Student: The target is isochorismate pyruvate lyase from Actinomycetes: MHISDQQALSAFRAQIDDLDREIVALIARRAAIVARLVEVKHDDEAVRSTARVEQVIDRVRALAVAQGLDPDIVEPTYRALITALTEFQHRHLAERAARGPAQAPGGHRDHDL

The starting design is a 77-residue minibinder: SERRERLRRYAMRAADIMLREYKRNPDKFAKFVEQAAELAETEDNREVIRKVARVIKKNPGANLEEIRELVEKELEQ

The predicted pose of the binder on its target:
């Protein structure tokens, strides 16, 4: 492998590292919004929650097409992301409920994931 | 030109992806195309998405190579 190939690989890896920083920052922002939405979950919204996930997936698949990216890359990525953020928030809410009266009295609001 | 070649590459990628989406779920294709066009970064890209969609819908039995040829012809107009 030539020295110029080593330099190109190093530059590509640095660009990927920079992109990963941006991606994680956006995930953190998304997670913060999801945390605010999850606090208003309601039992009769389980079906709507499922429908909302499919709406998000439809949208990100369309966005992938617009970006020239295969939607088959984006869909499983976003399903994993949504699952991870949802499970984290549900665990967090269960931990808050176990700690006692700092919990908000029972107001419910719609959640979008 | 650089612009014309860039749009051609985008269109060929869009044709591949959008034909697979059409075959996957033809009943939802029109809504999918509308969303993709709305999310396109440029007017050029939006018009390409719409052209590719028209070619696919006009040629429901066509394979990818046939769709690519028709799309390329549309881009020359």

Where do they meet?

Tutor: On the target's stretch from D58 to D72, which is helical except for a loop at G68, L69 and D70. All structures and binding outcomes here are computed, with nothing measured.

Student: Take the starting design as the reference. One variant changes binder M18L, R20E, E41L and I49H. These residues touch, respectively, target V65, the acids D70 and D72, Q67, and A66.

Tutor: Predicted binding is far weaker, with no reliable placement on the target. R20E puts an acid where two acids await, a plausible cause, though the changes are confounded.

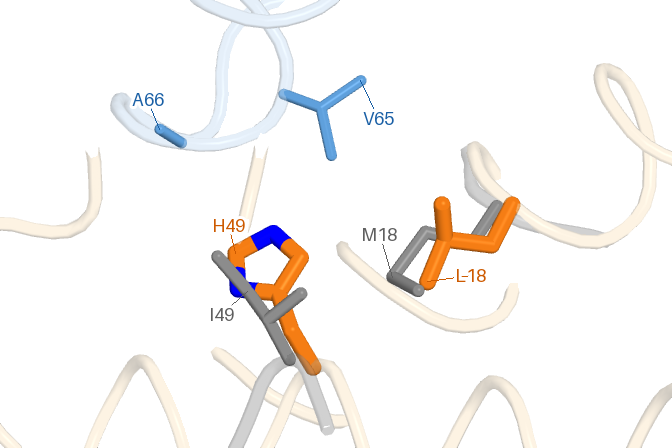
Binder I49H and M18L near target V65 and A66, with old side chains gray, new ones orange and target residues blue. In every panel, a dashed line is a polar contact in that particular model; the text counts only contacts that most of the models share.

Student: What about I17K, E21R, F32Y and A36L? I17, F32 and A36 surround target V65, and E21 forms a salt bridge with target R61.

Tutor: This is predicted to bind far worse, and no dependable complex emerges. Lysine may suit the nonpolar patch poorly, and arginine could repel target R61.

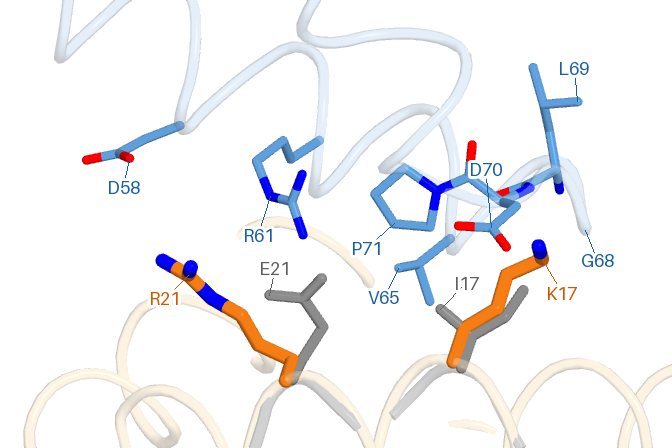
I17K and E21R, overlaid on the earlier pose, near target R61, V65 and D70.

Student: And R13L, R24E, A36F and E41T? R13 and E41 hydrogen-bond to target G68 and Q67, R24 pairs with target E75, and A36 meets target A62 and V65.

Tutor: Predicted affinity is much lower, again without a credible pose. Polar partners are probably lost, and phenylalanine may crowd the target helix.

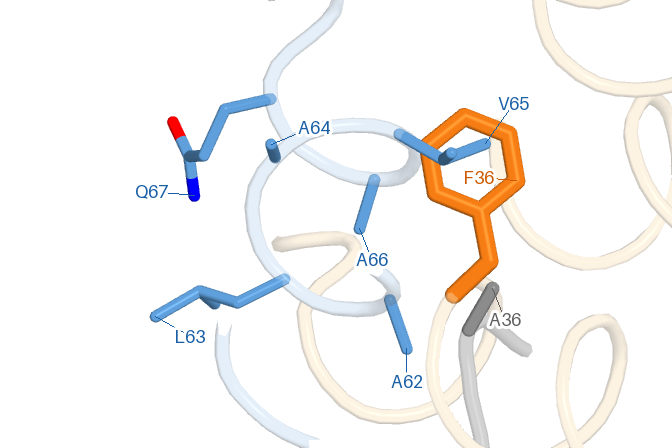
A36F, overlaid on the earlier pose, near target A62, V65 and A66.

Student: Consider Y10M, F32I, A36Y and L39I. Y10 hydrogen-bonds to the backbone of target A66, while the others line the target helix between R59 and V65.

Tutor: These are expected to hurt badly, and the placement is uncertain. Methionine lacks tyrosine's hydroxyl, and position 36 again gains bulk.

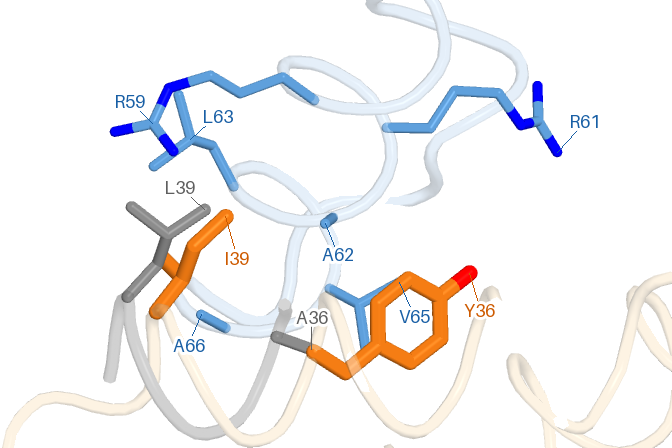
L39I and A36Y near target R59, A62, L63 and V65.

Student: How about A14L and L39F? A14 has no steady contact, and L39 rests against target R59, A62 and L63.

Tutor: The variant is predicted to bind better and becomes the reference. L14 reaches target V65, while F39 keeps leucine's partners. Either or both may bury more nonpolar surface.

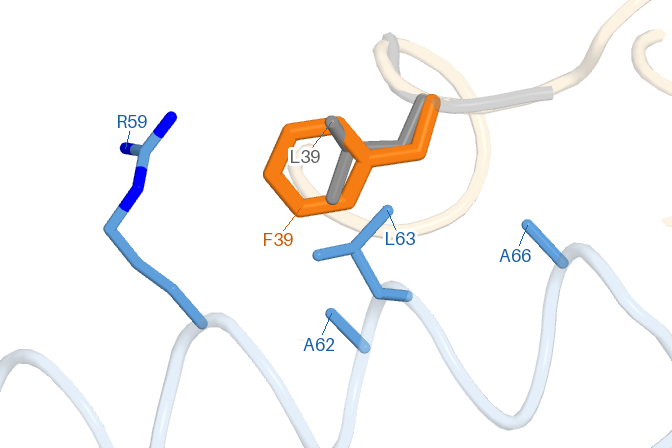
L39F beside target R59, A62 and L63.

Student: Suppose E21K and F39L, at the bridge to target R61 and the patch around target L63?

Tutor: Predicted binding is far weaker, with no trustworthy pose. Leucine served at 39 in the starting design, so I suspect the positive lysine facing target R61.

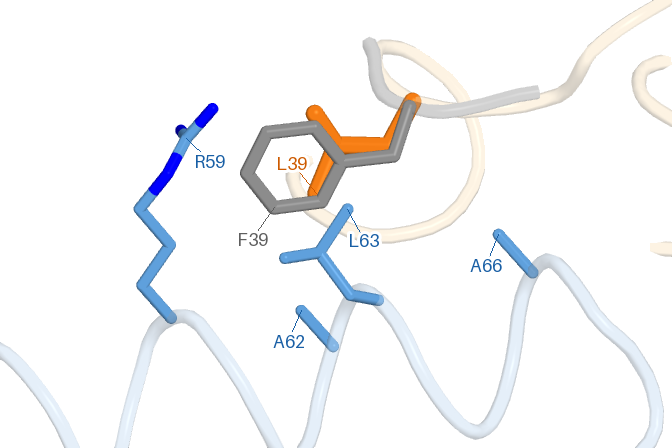
F39L beside target R59, A62 and L63.

Student: Take I17P, R20A, F32S and F39L. I17 touches target V65, D70 and P71, and R20 pairs with target D70. F32 and F39 flank target A62.

Tutor: It is predicted to bind much worse. L39 keeps its partners, but P17 shifts to target G68 and L69, the D70 bridge disappears, S32 only grazes target A62, and L14 leaves target V65. Proline may also distort the first helix.

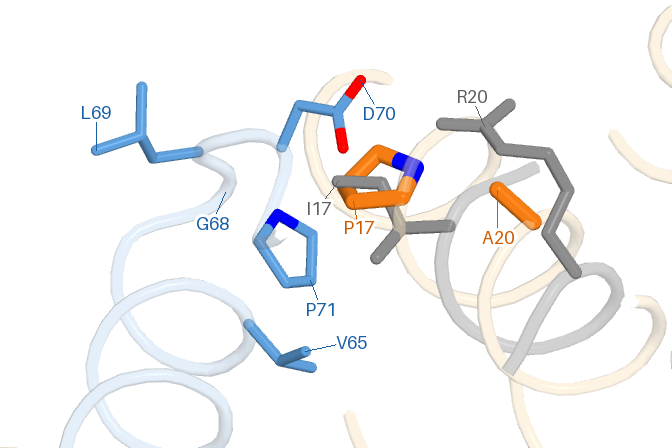
I17P and R20A near target V65, G68, L69 and D70.

Student: What of K23R, F32L, Q35D and E69R? F32 covers target R61, A62 and V65, and Q35 brushes target D58, R59 and A62. The others make no steady contact.

Tutor: Predicted affinity is higher, so this is the new reference. L32 holds target A62 and V65, and binder K28 gains a salt bridge to target D58. That may outweigh I17 leaving target V65 and R13 leaving target G68, but no single change can claim the credit.

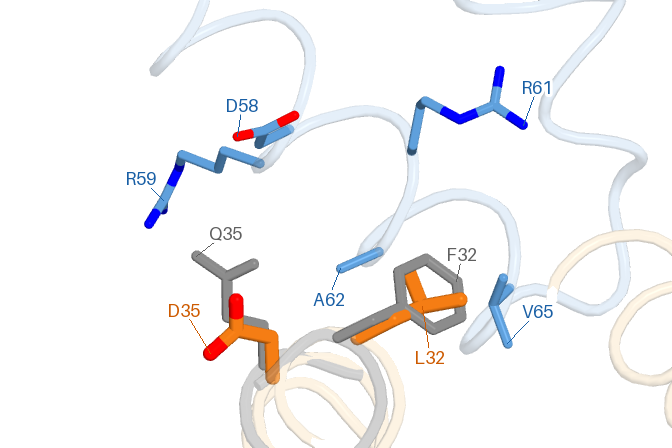
F32L and Q35D near target D58, R61, A62 and V65.

Student: And L32Y, A37V, F39H and I56V? Only L32 and F39 touch the target, around A62.

Tutor: Together they are expected to hurt greatly. Y32 just skims target R61, H39 retains only target L63, and M18 loses target V65. The more polar rings seem to cover this surface poorly.

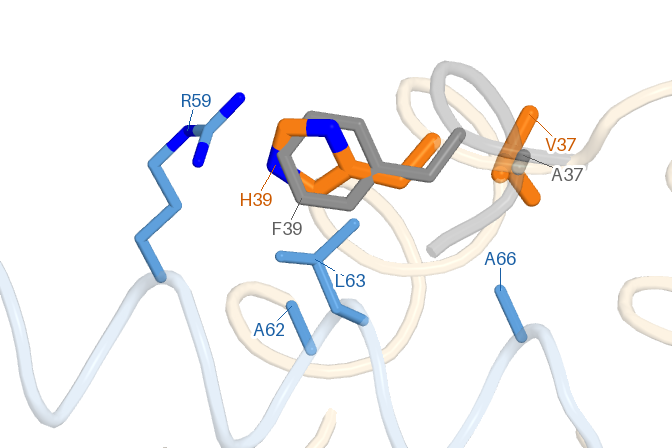
F39H and A37V near target R59, A62 and L63.

Student: What about L14P and D35E? L14 sits against target V65, and D35 grazes target A62.

Tutor: This is predicted to bind worse. P14 makes only faint contact, and K28 loses its bridge to target D58. Proline probably sacrifices both packing and helix stability.

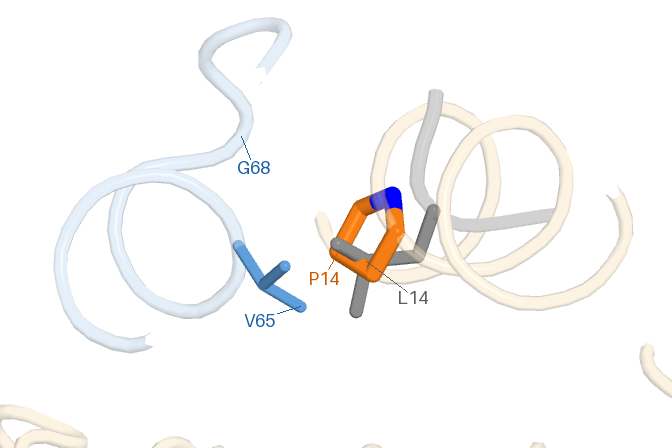
L14P near target V65 and G68.

Student: Consider Y10F, E21A, A36M and F39N. Their present target partners include A66, R61, V65 and L63, respectively.

Tutor: Predicted affinity is far lower. The binder shifts, bringing F10 to target V65, M36 to target A62 and A66, and N39 to target Q67. Losing both the tyrosine hydrogen bond and the glutamate salt bridge may let it slide.

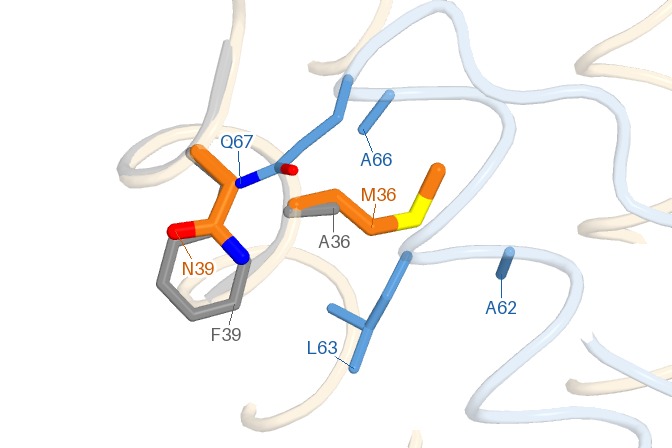
F39N and A36M near target A62, A66 and Q67, with the old binder overlaid on the new pose.

Student: And L32Y, A36M, F39N and K57A? L32 and A36 share target V65, F39 spans target R59, A62 and L63, and K57 has no steady partner.

Tutor: Predicted binding is much weaker. Y32 hydrogen-bonds to target D58 and M36 touches target A62 and V65, but N39 keeps only target L63. The new contacts apparently cannot replace the lost nonpolar cover.

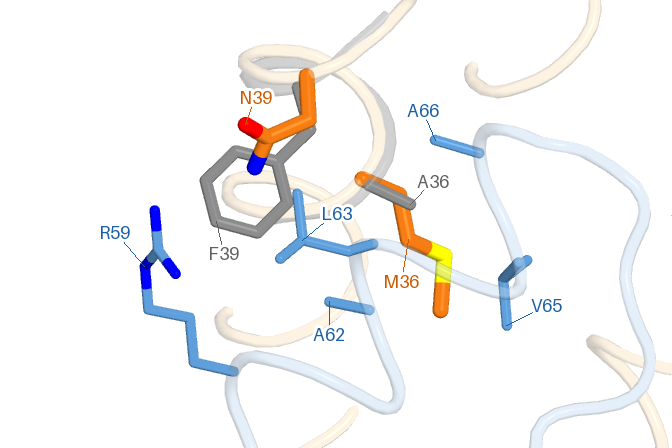
F39N and A36M near target A62, L63 and V65.

Student: How about Y10F, R24K, A36G and N45K? Y10 bonds to target A66, R24 lies near the like-charged target R61, A36 touches target V65, and N45 has no steady contact.

Tutor: It is predicted to bind far worse. The pose is different, with F10 on target T50 and E54, and K45 pairing with target D58. The missing hydroxyl and a helix-loosening glycine may weaken the original fit.

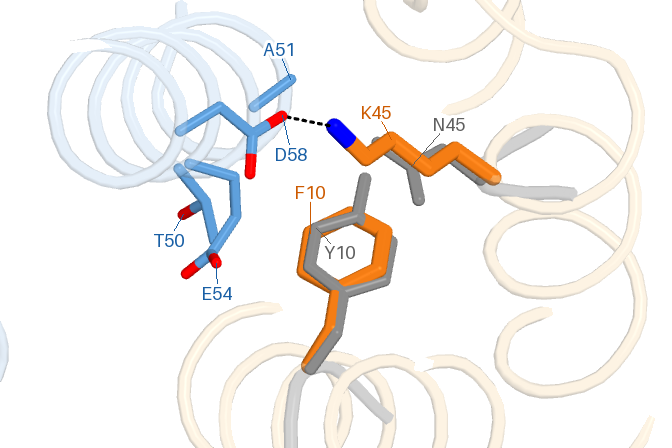
Y10F and N45K near target T50, E54 and D58, with the old binder overlaid on the new pose.

Student: Take D16S, M18L, K58E and E74A. Of these binder residues, only M18 touches the target, at V65.

Tutor: They are expected to help, and the variant becomes the reference. L18 stays on target V65, R20 adds a bridge to target D72, and E21 leaves target P71. Removing binder D16 might free R20, though that is a guess. M18L also appeared in the first variant, so that result probably owed more to its companions.

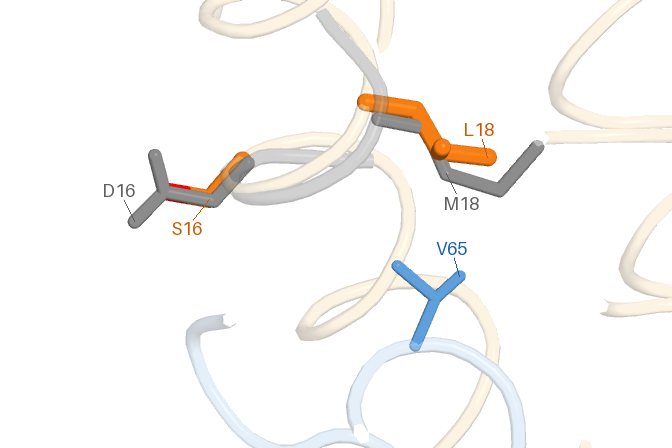
M18L and D16S with target V65.

Student: What of A37V, F39Y, K57L and R69E? Only F39 makes steady contact, with target R59, A62 and L63.

Tutor: Predicted affinity is about the same, so the reference stands. Y39 keeps all those partners, suggesting that either large six-membered ring fits.

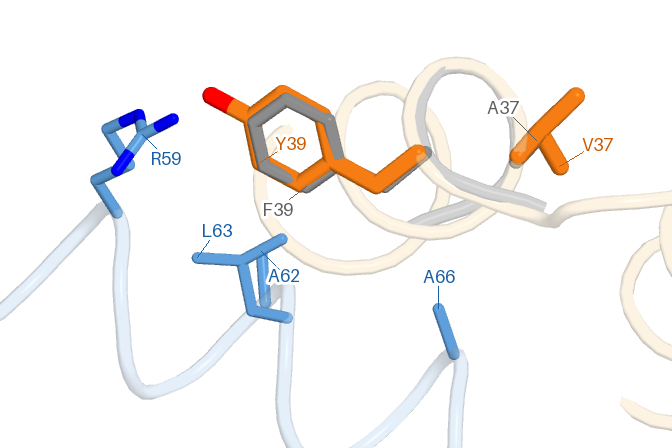
F39Y and A37V near target R59, A62 and L63.

Student: And I17L, E21W, L32D and F39Y? I17 lies along target G68 to P71, E21 pairs with target R61, and L32 and F39 flank target A62.

Tutor: Predicted binding is far weaker. L17 loses target P71, W21 trades the salt bridge for target V65, and D32 has no steady contact. Y39 was tolerated before, so the others are likelier causes.

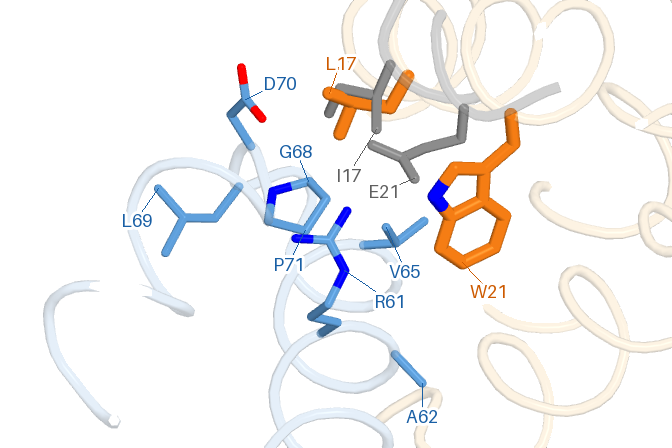
I17L and E21W near target R61, V65 and P71.

Student: What about R13K and E21Q? R13 brushes target Q67 and G68. E21 bridges to target R61 but sits near the like-charged target D72.

Tutor: The pair is expected to hurt. K13 touches target G68, while Q21 hydrogen-bonds to target R61 and meets P71. R20 loses its bridge to target D72. A neutral amide seems a poorer partner for arginine, though this change is not isolated.

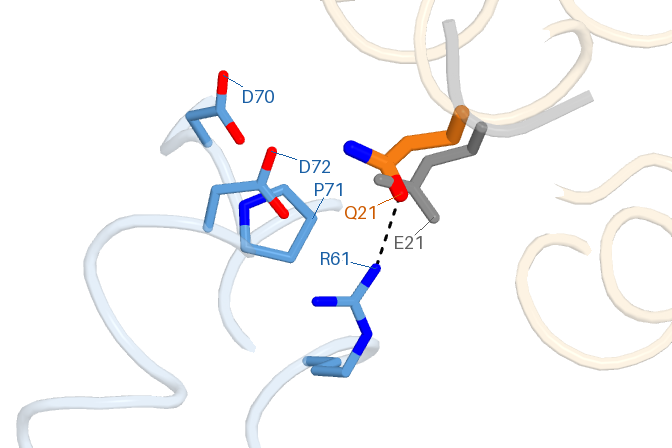
E21Q near target R61, P71 and D72.

Student: Which design comes out best?

Tutor: The current reference, which carries A14L, D16S, M18L, K23R, F32L, Q35D, L39F, K58E, E69R and E74A. It is predicted to bind far better than the start, with a confidently modelled interface: SERRERLRRYAMRLASILLREYRRNPDKFAKLVEDAAEFAETEDNREVIRKVARVIKENPGANLEEIRRLVEKALEQ

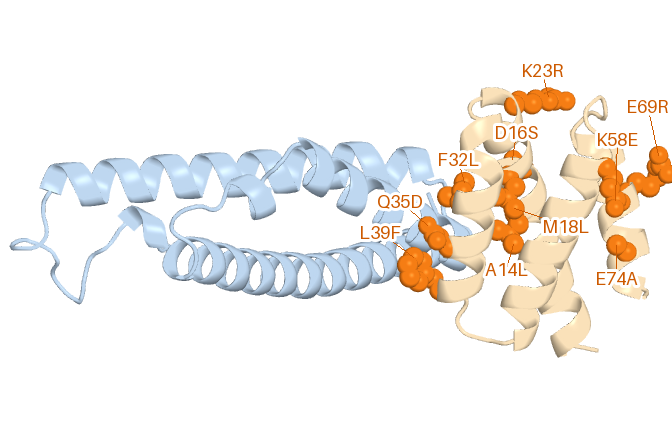
The final complex, with the target pale blue, the binder pale orange and side chains that differ from the start as orange spheres.

Student: So what does this target want?

Tutor: The predictions favor nonpolar cover for its helix: binder L14, L18, L32 and a small A36 around target V65, and phenylalanine or tyrosine at 39 over target R59, A62 and L63. Binder I17 follows the target loop.

Around that, they favor binder Y10 hydrogen-bonding to the target's A66 backbone, E41 to target Q67, E21 pairing with target R61, and R20 and R24 facing the target acids D70 and D72.

They argue against proline in the first helix, losing the acid at 21 or the arginine at 20, bulk or glycine at 36, polar groups at 32, and histidine or asparagine at 39. Since the changes always came in groups, each preference is an inference.